The target is adenosylcobinamide kinase from a Nitrospinota bacterium.

Target sequence: MKGAKILVTGGVKSGKSDYALERGARVDGEKIFLATAQARDEEMKARIENHRKERPAEWRTLEEPFKVADALNRRKTGVFIIDCLTIWTSNHLEVSDDDVFQSQSLLLAEAVGNFGGTAILVTNEVGLGIIPADAASRKYGRWLGSLNRQIAAVCDEVVLMVAGQPVFIKRGI

Starting binder sequence: MSEEKQFAEVLSKFKTFIAKKSDEELEELAAMDLEDFIELMKSDPLFKKYNFTLSAYEIMYIVFMEKVESEIFRRRHQ

Co-folded model of the target and the binder:
Amino acid sequence: MKGAKILVTGGVKSGKSDYALERGARVDGEKIFLATAQARDEEMKARIENHRKERPAEWRTLEEPFKVADALNRRKTGVFIIDCLTIWTSNHLEVSDDDVFQSQSLLLAEAVGNFGGTAILVTNEVGLGIIPADAASRKYGRWLGSLNRQIAAVCDEVVLMVAGQPVFIKRGI
Amino acid sequence: MSEEKQFAEVLSKFKTFIAKKSDEELEELAAMDLEDFIELMKSDPLFKKYNFTLSAYEIMYIVFMEKVESEIFRRRHQ
């Protein structure tokens, strides 16, 4: 039986990452925190490696600004937290066009759905208000909105965080 | 430079800005609300040359805060 696929969404400071960690901690297996933020500083990379060598962490951190699907596809099981689709989308906005982002989004959704373990993905809700007047905001909203819908479709659960409290939008079967 | 290119350029600068911050400075950034963020964008030498709509600043705030929280977590759980 495949592990659970959980999309955690909400606003800034809503408790999304804390909830993702809480859910991930309940599941046995190798725990991978996949950060989509780009690290630039080699000193920071070396600092992380040194701490890992001296004291193994419960969560192994993997940095993957773009190839999240590849990271999932290389493993048969385990527990992934993917933090976050908001950043992943912004990474693509810097270097991709619509066609590339759409194809990468489909590959990611397929990888999430096919992953044998548990995957917990963190994202934001944008576009709940008035349609932005500027083209850049509209483009970002379309990209993240489309991605969130694709990922939610392959997830067993969708959770909206409001003031640290989970609201279950979609529950697993 | 178009507004879309400026938007993407600012997003790319967030990683450099955040990477240079101390742990204490990151915690201060994580406490910001939107008004604090807009003030930062308008005052900091890296960002102050840009001028965006409120909607654009709102999206940038969301992305920036997620990057700050991601960096805090990375440093805490390395």

All structures and binding outcomes described here were computed rather than measured.

## Variant 1: position 12

The first mutation was serine 12 to arginine, in the binder's first helix. Ser12 lay against target Glu94 and made a backbone hydrogen bond to it. Predicted binding was about the same, so the starting design remained the current lead. Arg12 replaced the hydrogen bond with a salt bridge, perhaps an even trade.

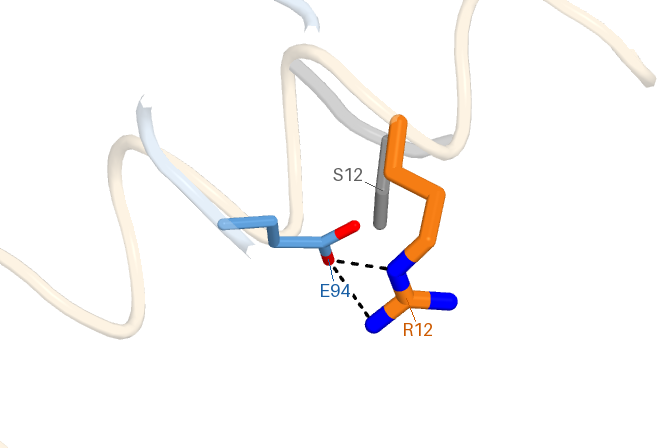
Serine 12 to arginine beside Glu94, with the old side chain gray, the new one orange and the target blue. The close-ups each come from a single predicted structure, whose polar contacts are dashed; some don't hold up in repeat predictions, and the text doesn't count them.

## Variant 2: position 8

Alanine 8 to isoleucine enlarged a side chain resting on target Glu94. The modelled interface improved, and this variant became the current lead. Ile8 also reached target Leu93, probably burying nonpolar surface that a methyl group could not cover.

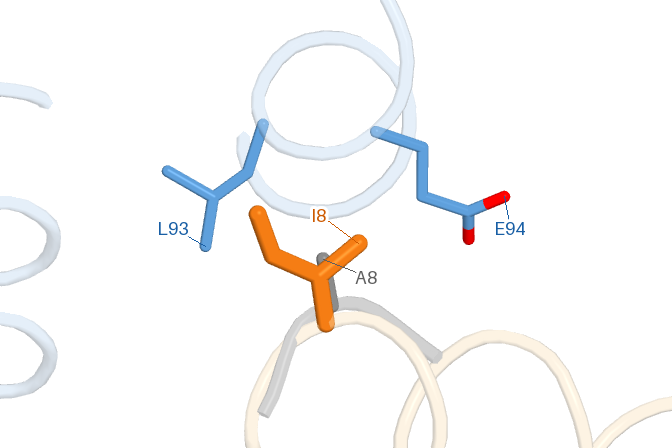
Alanine 8 to isoleucine, with target Leu93 and Glu94.

## Variant 3: positions 3 and 61

Glutamate 3 to aspartate came with tyrosine 61 to isoleucine. Glu3 grazed target Asp134, while Tyr61, in the binder's fourth helix, lay against target Val12. The pair made a far poorer predicted binder and was dropped. Neither new residue held a steady contact. Binder Ile62 also left Val12, and binder Ala31 and Met32 lost their backbone hydrogen bonds to target Lys13. Loosening around this target loop may have outweighed contacts gained elsewhere.

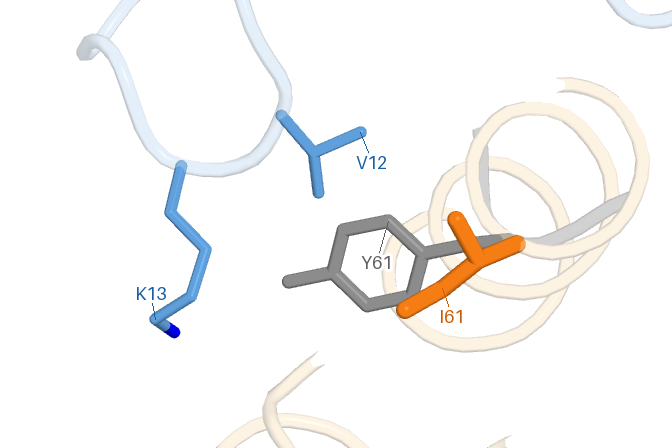
Tyrosine 61 to isoleucine, with target Val12 and Lys13.

## Variant 4: positions 8 and 66

This variant combined isoleucine 8 to methionine with glutamate 66 to arginine. Ile8 touched target Leu93 and Glu94. Glu66 formed a salt bridge with target Lys16, hydrogen-bonded to Asn124 and nestled against Cys84, Thr86 and Ile87, close to the like-charged Asp83. The calculation strongly disfavored the pair, and neither was kept. Arg66 paired with target Asp83 but brought positive charge near Lys16 and exchanged the Asn124 hydrogen bond for one to Ser17. The charge reversal was a plausible cause, although Met8 also lost contact with target Glu94.

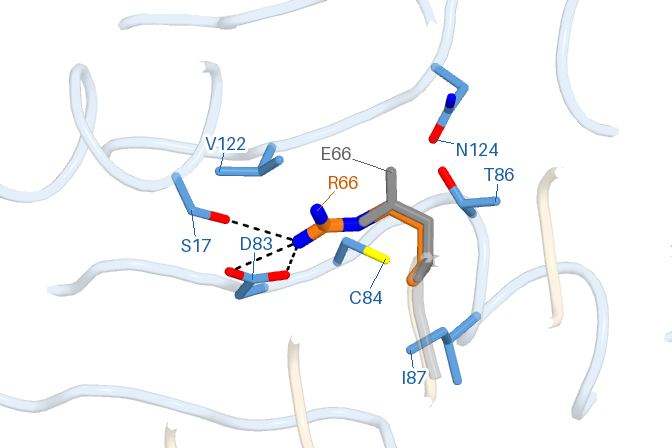
Glutamate 66 to arginine, among target residues including Ser17, Asp83 and Asn124.

## Variant 5: positions 30 and 59

Alanine 30 to isoleucine, in the second helix, accompanied isoleucine 59 to leucine. Ala30 brushed target Lys13, and Ile59 sat against target Val126, Ser137 and Tyr140. The modelled interaction got much weaker, so the current lead stood. Ile30 gained a backbone hydrogen bond to Lys13, while Leu59 lost Val126. Isoleucine's branching may fit that patch better, but neither mutation was tested alone.

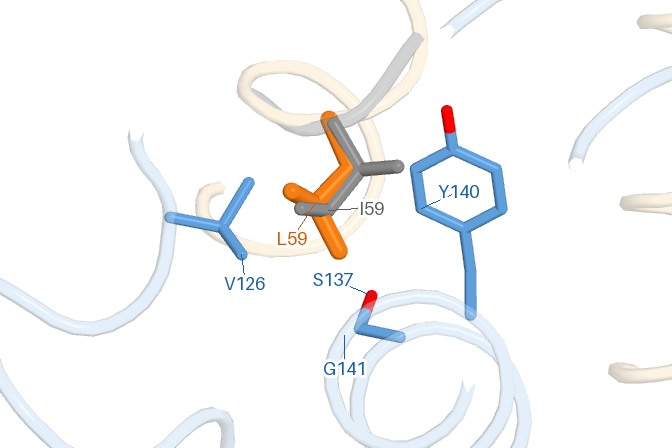
Isoleucine 59 to leucine, with target Val126, Ser137, Tyr140 and Gly141.

## Variant 6: positions 4 and 61

Next came glutamate 4 to arginine and tyrosine 61 to valine. Glu4 touched target Ala136 and formed a salt bridge with Lys139; binder Tyr61 covered target Val12. This was a far poorer predicted binder and was set aside. It could not be placed reliably on the target, so its contacts were unknown. Repulsion from Lys139 and loss of the aromatic ring were both possible causes.

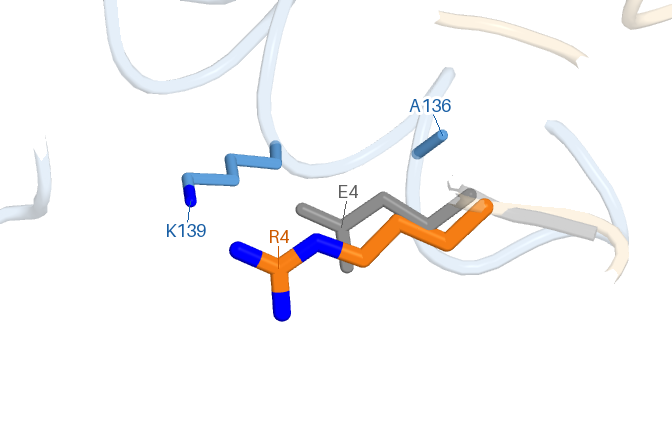
Glutamate 4 to arginine, with target Ala136 and Lys139.

## Variant 7: positions 67 and 74

Lysine 67 to arginine and arginine 74 to asparagine both altered the fourth helix. Lys67 touched target Ile87, while Arg74 touched target Ala39 and lay near the positive Arg47. The calculation favored the pair, which entered the current lead. Arg67 kept Ile87 and added a hydrogen bond to target Asn91, and Asn74 made one to target Glu63. Binder Lys15 and Glu71 gained salt bridges to target Glu94 and Arg40, respectively. Added polar contacts and reduced repulsion may both have helped.

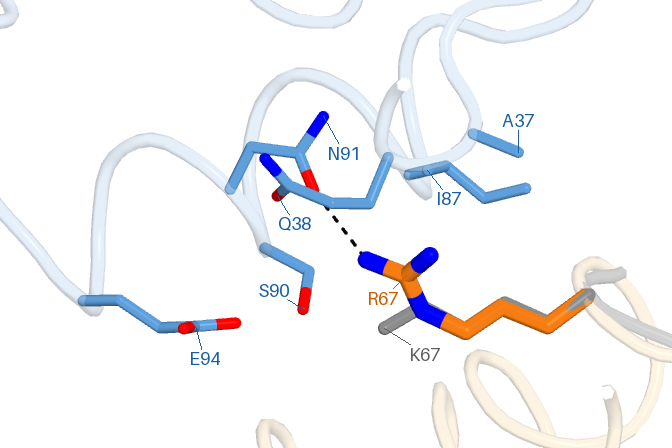
Lysine 67 to arginine, among target residues including Ile87 and Asn91.

## Variant 8: position 67

Arginine 67 to serine shortened the side chain spanning target Ile87 and Asn91. The modelled interface deteriorated, and arginine stayed. Ser67 only skimmed Ile87 and lost the hydrogen bond, suggesting that reach mattered here.

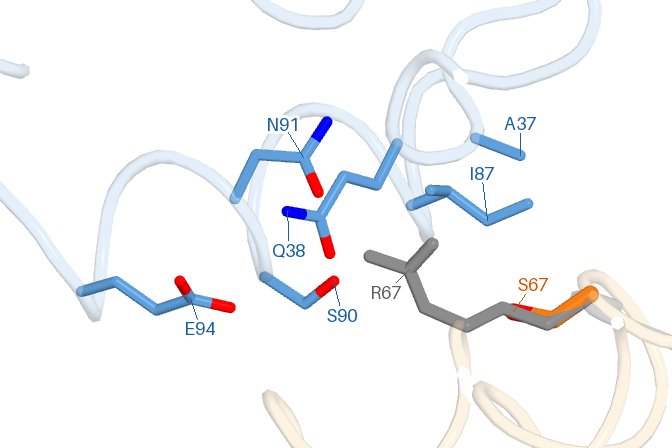
Arginine 67 to serine, among target residues including Ile87 and Asn91.

## Variant 9: position 74

Asparagine 74 to isoleucine replaced a residue hydrogen-bonded to target Glu63. The mutation was expected to enhance affinity and was carried forward. Ile74 settled against target Ala35 and Glu63, and this packing was apparently worth more than the hydrogen bond.

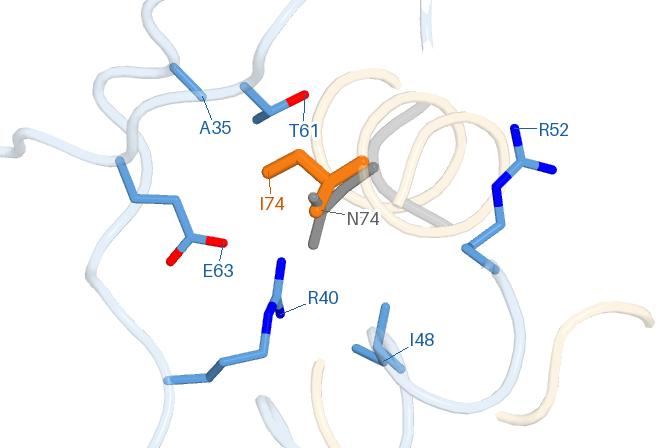
Asparagine 74 to isoleucine, among target residues including Ala35 and Glu63.

## Variant 10: positions 3 and 67

Glutamate 3 to glutamine was paired with arginine 67 to tyrosine. Glu3 lay near the like-charged target Asp134, and Arg67 contacted target Ile87 and Asn91. The modelled interaction got weaker, and both were dropped. Tyr67 preserved arginine's contacts and added target Ala37, but Gln3 had no steady partner and binder Val63 lost target Ser90. The ring may have disturbed nearby packing, though the contacts did not settle the cause.

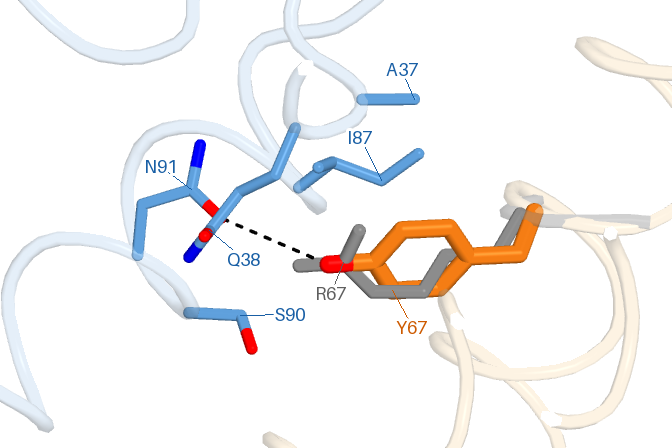
Arginine 67 to tyrosine, among target residues including Ala37, Ile87, Ser90 and Asn91.

## Variant 11: position 74

Isoleucine 74 to valine trimmed the side chain lying on target Ala35 and Glu63. Predicted affinity hardly moved, and the current lead kept isoleucine. Val74 rested on target Thr61 instead, so either branched nonpolar residue seemed able to find useful packing.

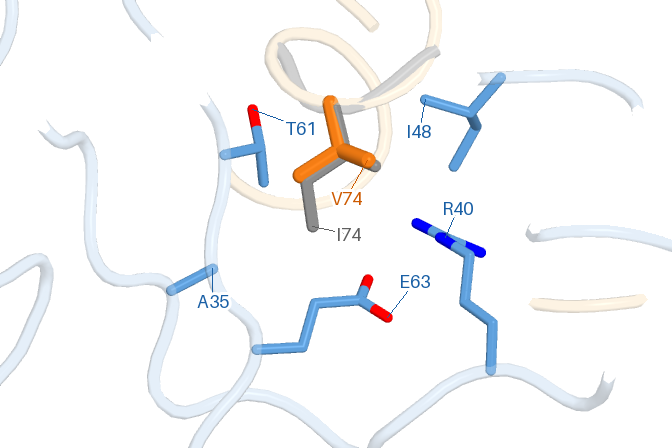
Isoleucine 74 to valine, among target residues including Ala35, Thr61 and Glu63.

## Variant 12: position 77

Near the binder's C-terminus, histidine 77 to asparagine changed a residue in glancing contact with target Arg52, Ala57, Trp59 and Thr61. The calculation had no clear preference, and histidine remained. Asn77 merely brushed Ala57; probably neither residue contributed much.

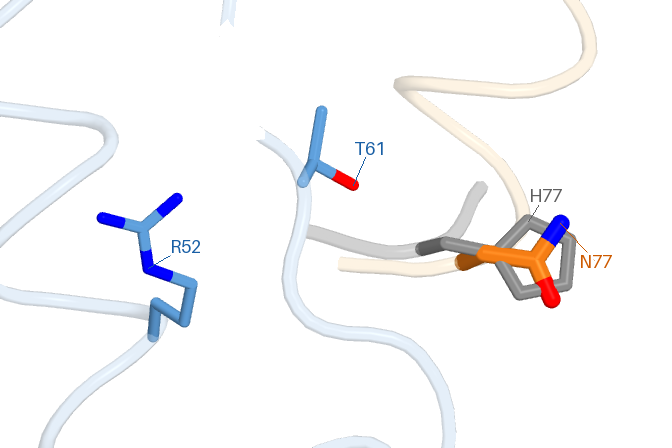
Histidine 77 to asparagine, with target Arg52 and Thr61.

## Variant 13: position 19

Alanine 19 to isoleucine enlarged a first-helix residue with no lasting target contact. The modelled interface was about as good as before, and the mutation was not adopted. Ile19 only just reached target Arg40, likely burying too little surface to matter.

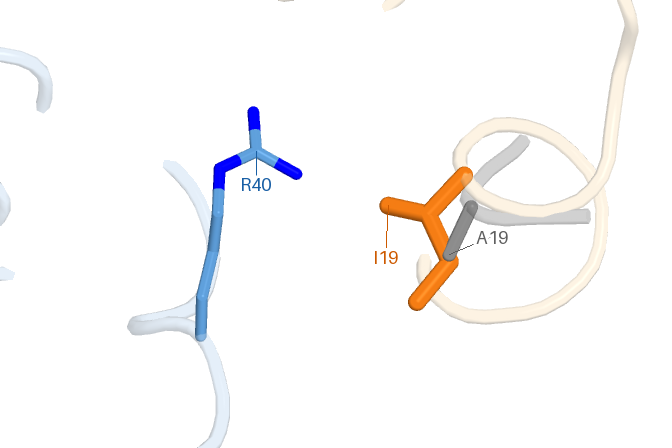
Alanine 19 to isoleucine, with target Arg40.

## Variant 14: position 32

Methionine 32 to phenylalanine altered a binder loop residue with a backbone hydrogen bond to target Lys13. The result was a comparable predicted binder, leaving the current lead in place. The bond persisted, presumably because it depended little on the side chain.

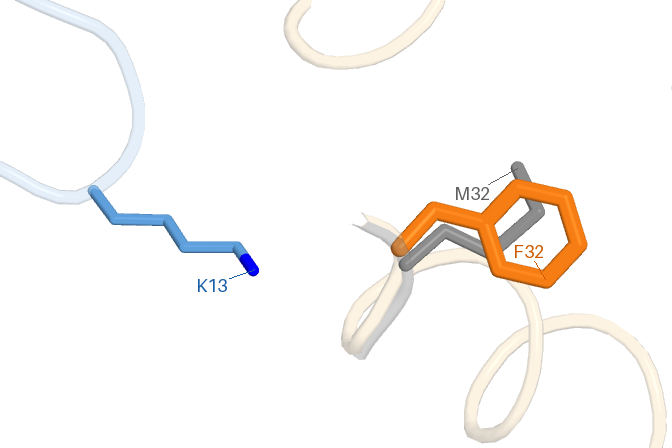
Methionine 32 to phenylalanine, with target Lys13.

## Variant 15: position 12

Serine 12 to histidine replaced a hydrogen-bond partner of target Glu94. Expected affinity was essentially unchanged, and serine stayed. His12 hydrogen-bonded to Glu94 and leaned against it. Serine, arginine and histidine each offered that carboxylate a polar partner, which may explain their similar results.

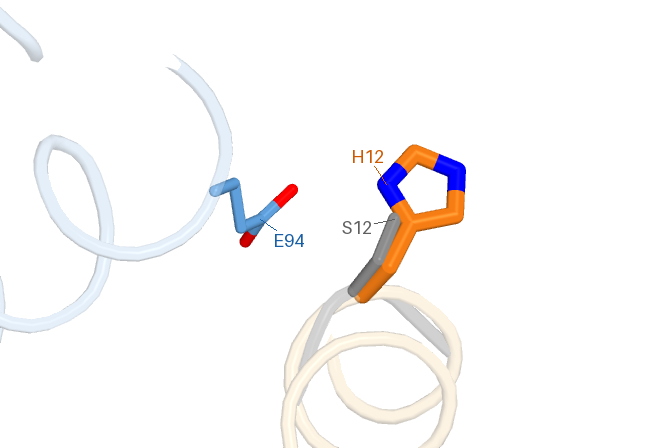
Serine 12 to histidine, with target Glu94.

## Variant 16: position 70

Serine 70 to aspartate changed a fourth-helix residue that lightly touched target Ala35, Ala37 and Ile87. The mutation was expected to reduce affinity and was discarded. Asp70 sat near target Asp83, making repulsion between carboxylates the likely reason.

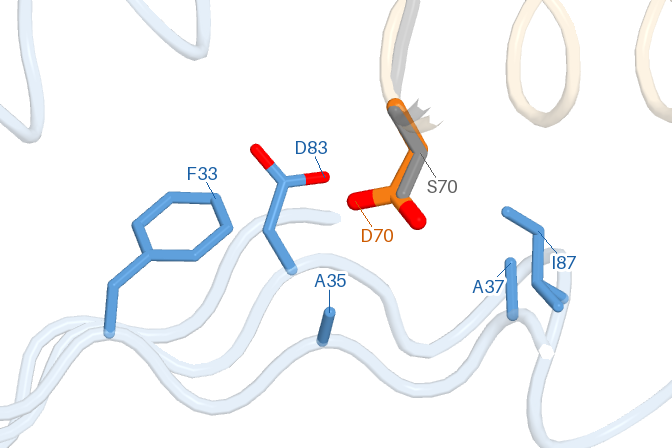
Serine 70 to aspartate, with target Phe33, Ala35, Ala37, Asp83 and Ile87.

## What the predictions favor

Variant 9 was the best design overall, a far better predicted binder than the start, with a confidently modelled interface. Its net mutations were alanine 8 to isoleucine, lysine 67 to arginine and arginine 74 to isoleucine.

Final binder sequence: MSEEKQFIEVLSKFKTFIAKKSDEELEELAAMDLEDFIELMKSDPLFKKYNFTLSAYEIMYIVFMERVESEIFIRRHQ

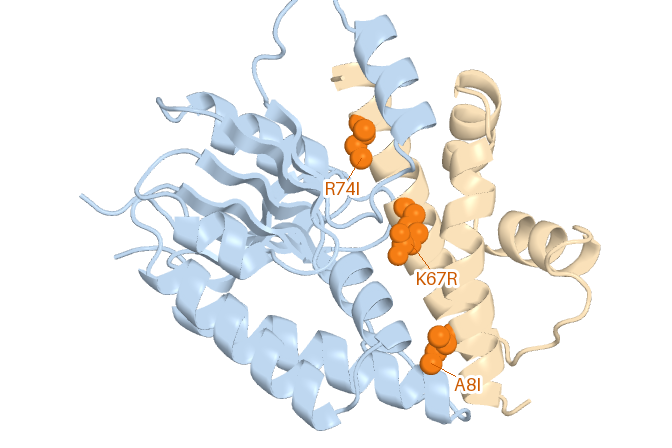
The final complex, with the target pale blue, the binder pale orange and side chains that differ from the start as orange spheres.

The predictions favor a larger nonpolar side chain at binder position 8, reaching target Leu93, and a branched nonpolar one at 74. At 67 they favor a long hydrogen-bond donor, with arginine spanning target Ile87 and Asn91.

The binder's fourth helix carried most of the modelled interface. The results support keeping its branched Ile59 against target Val126 and Tyr140, its aromatic Tyr61 on target Val12 and its acidic Glu66 beside target Lys16, along with first-helix Glu4 near target Lys139. That evidence came only from paired mutations. Binder positions 12, 19, 32 and 77 tolerated the substitutions tried.

The calculations argue against a short side chain at 67, a negative charge at 70 and, less certainly, charge reversal at 4 or 66 or loss of the ring at 61.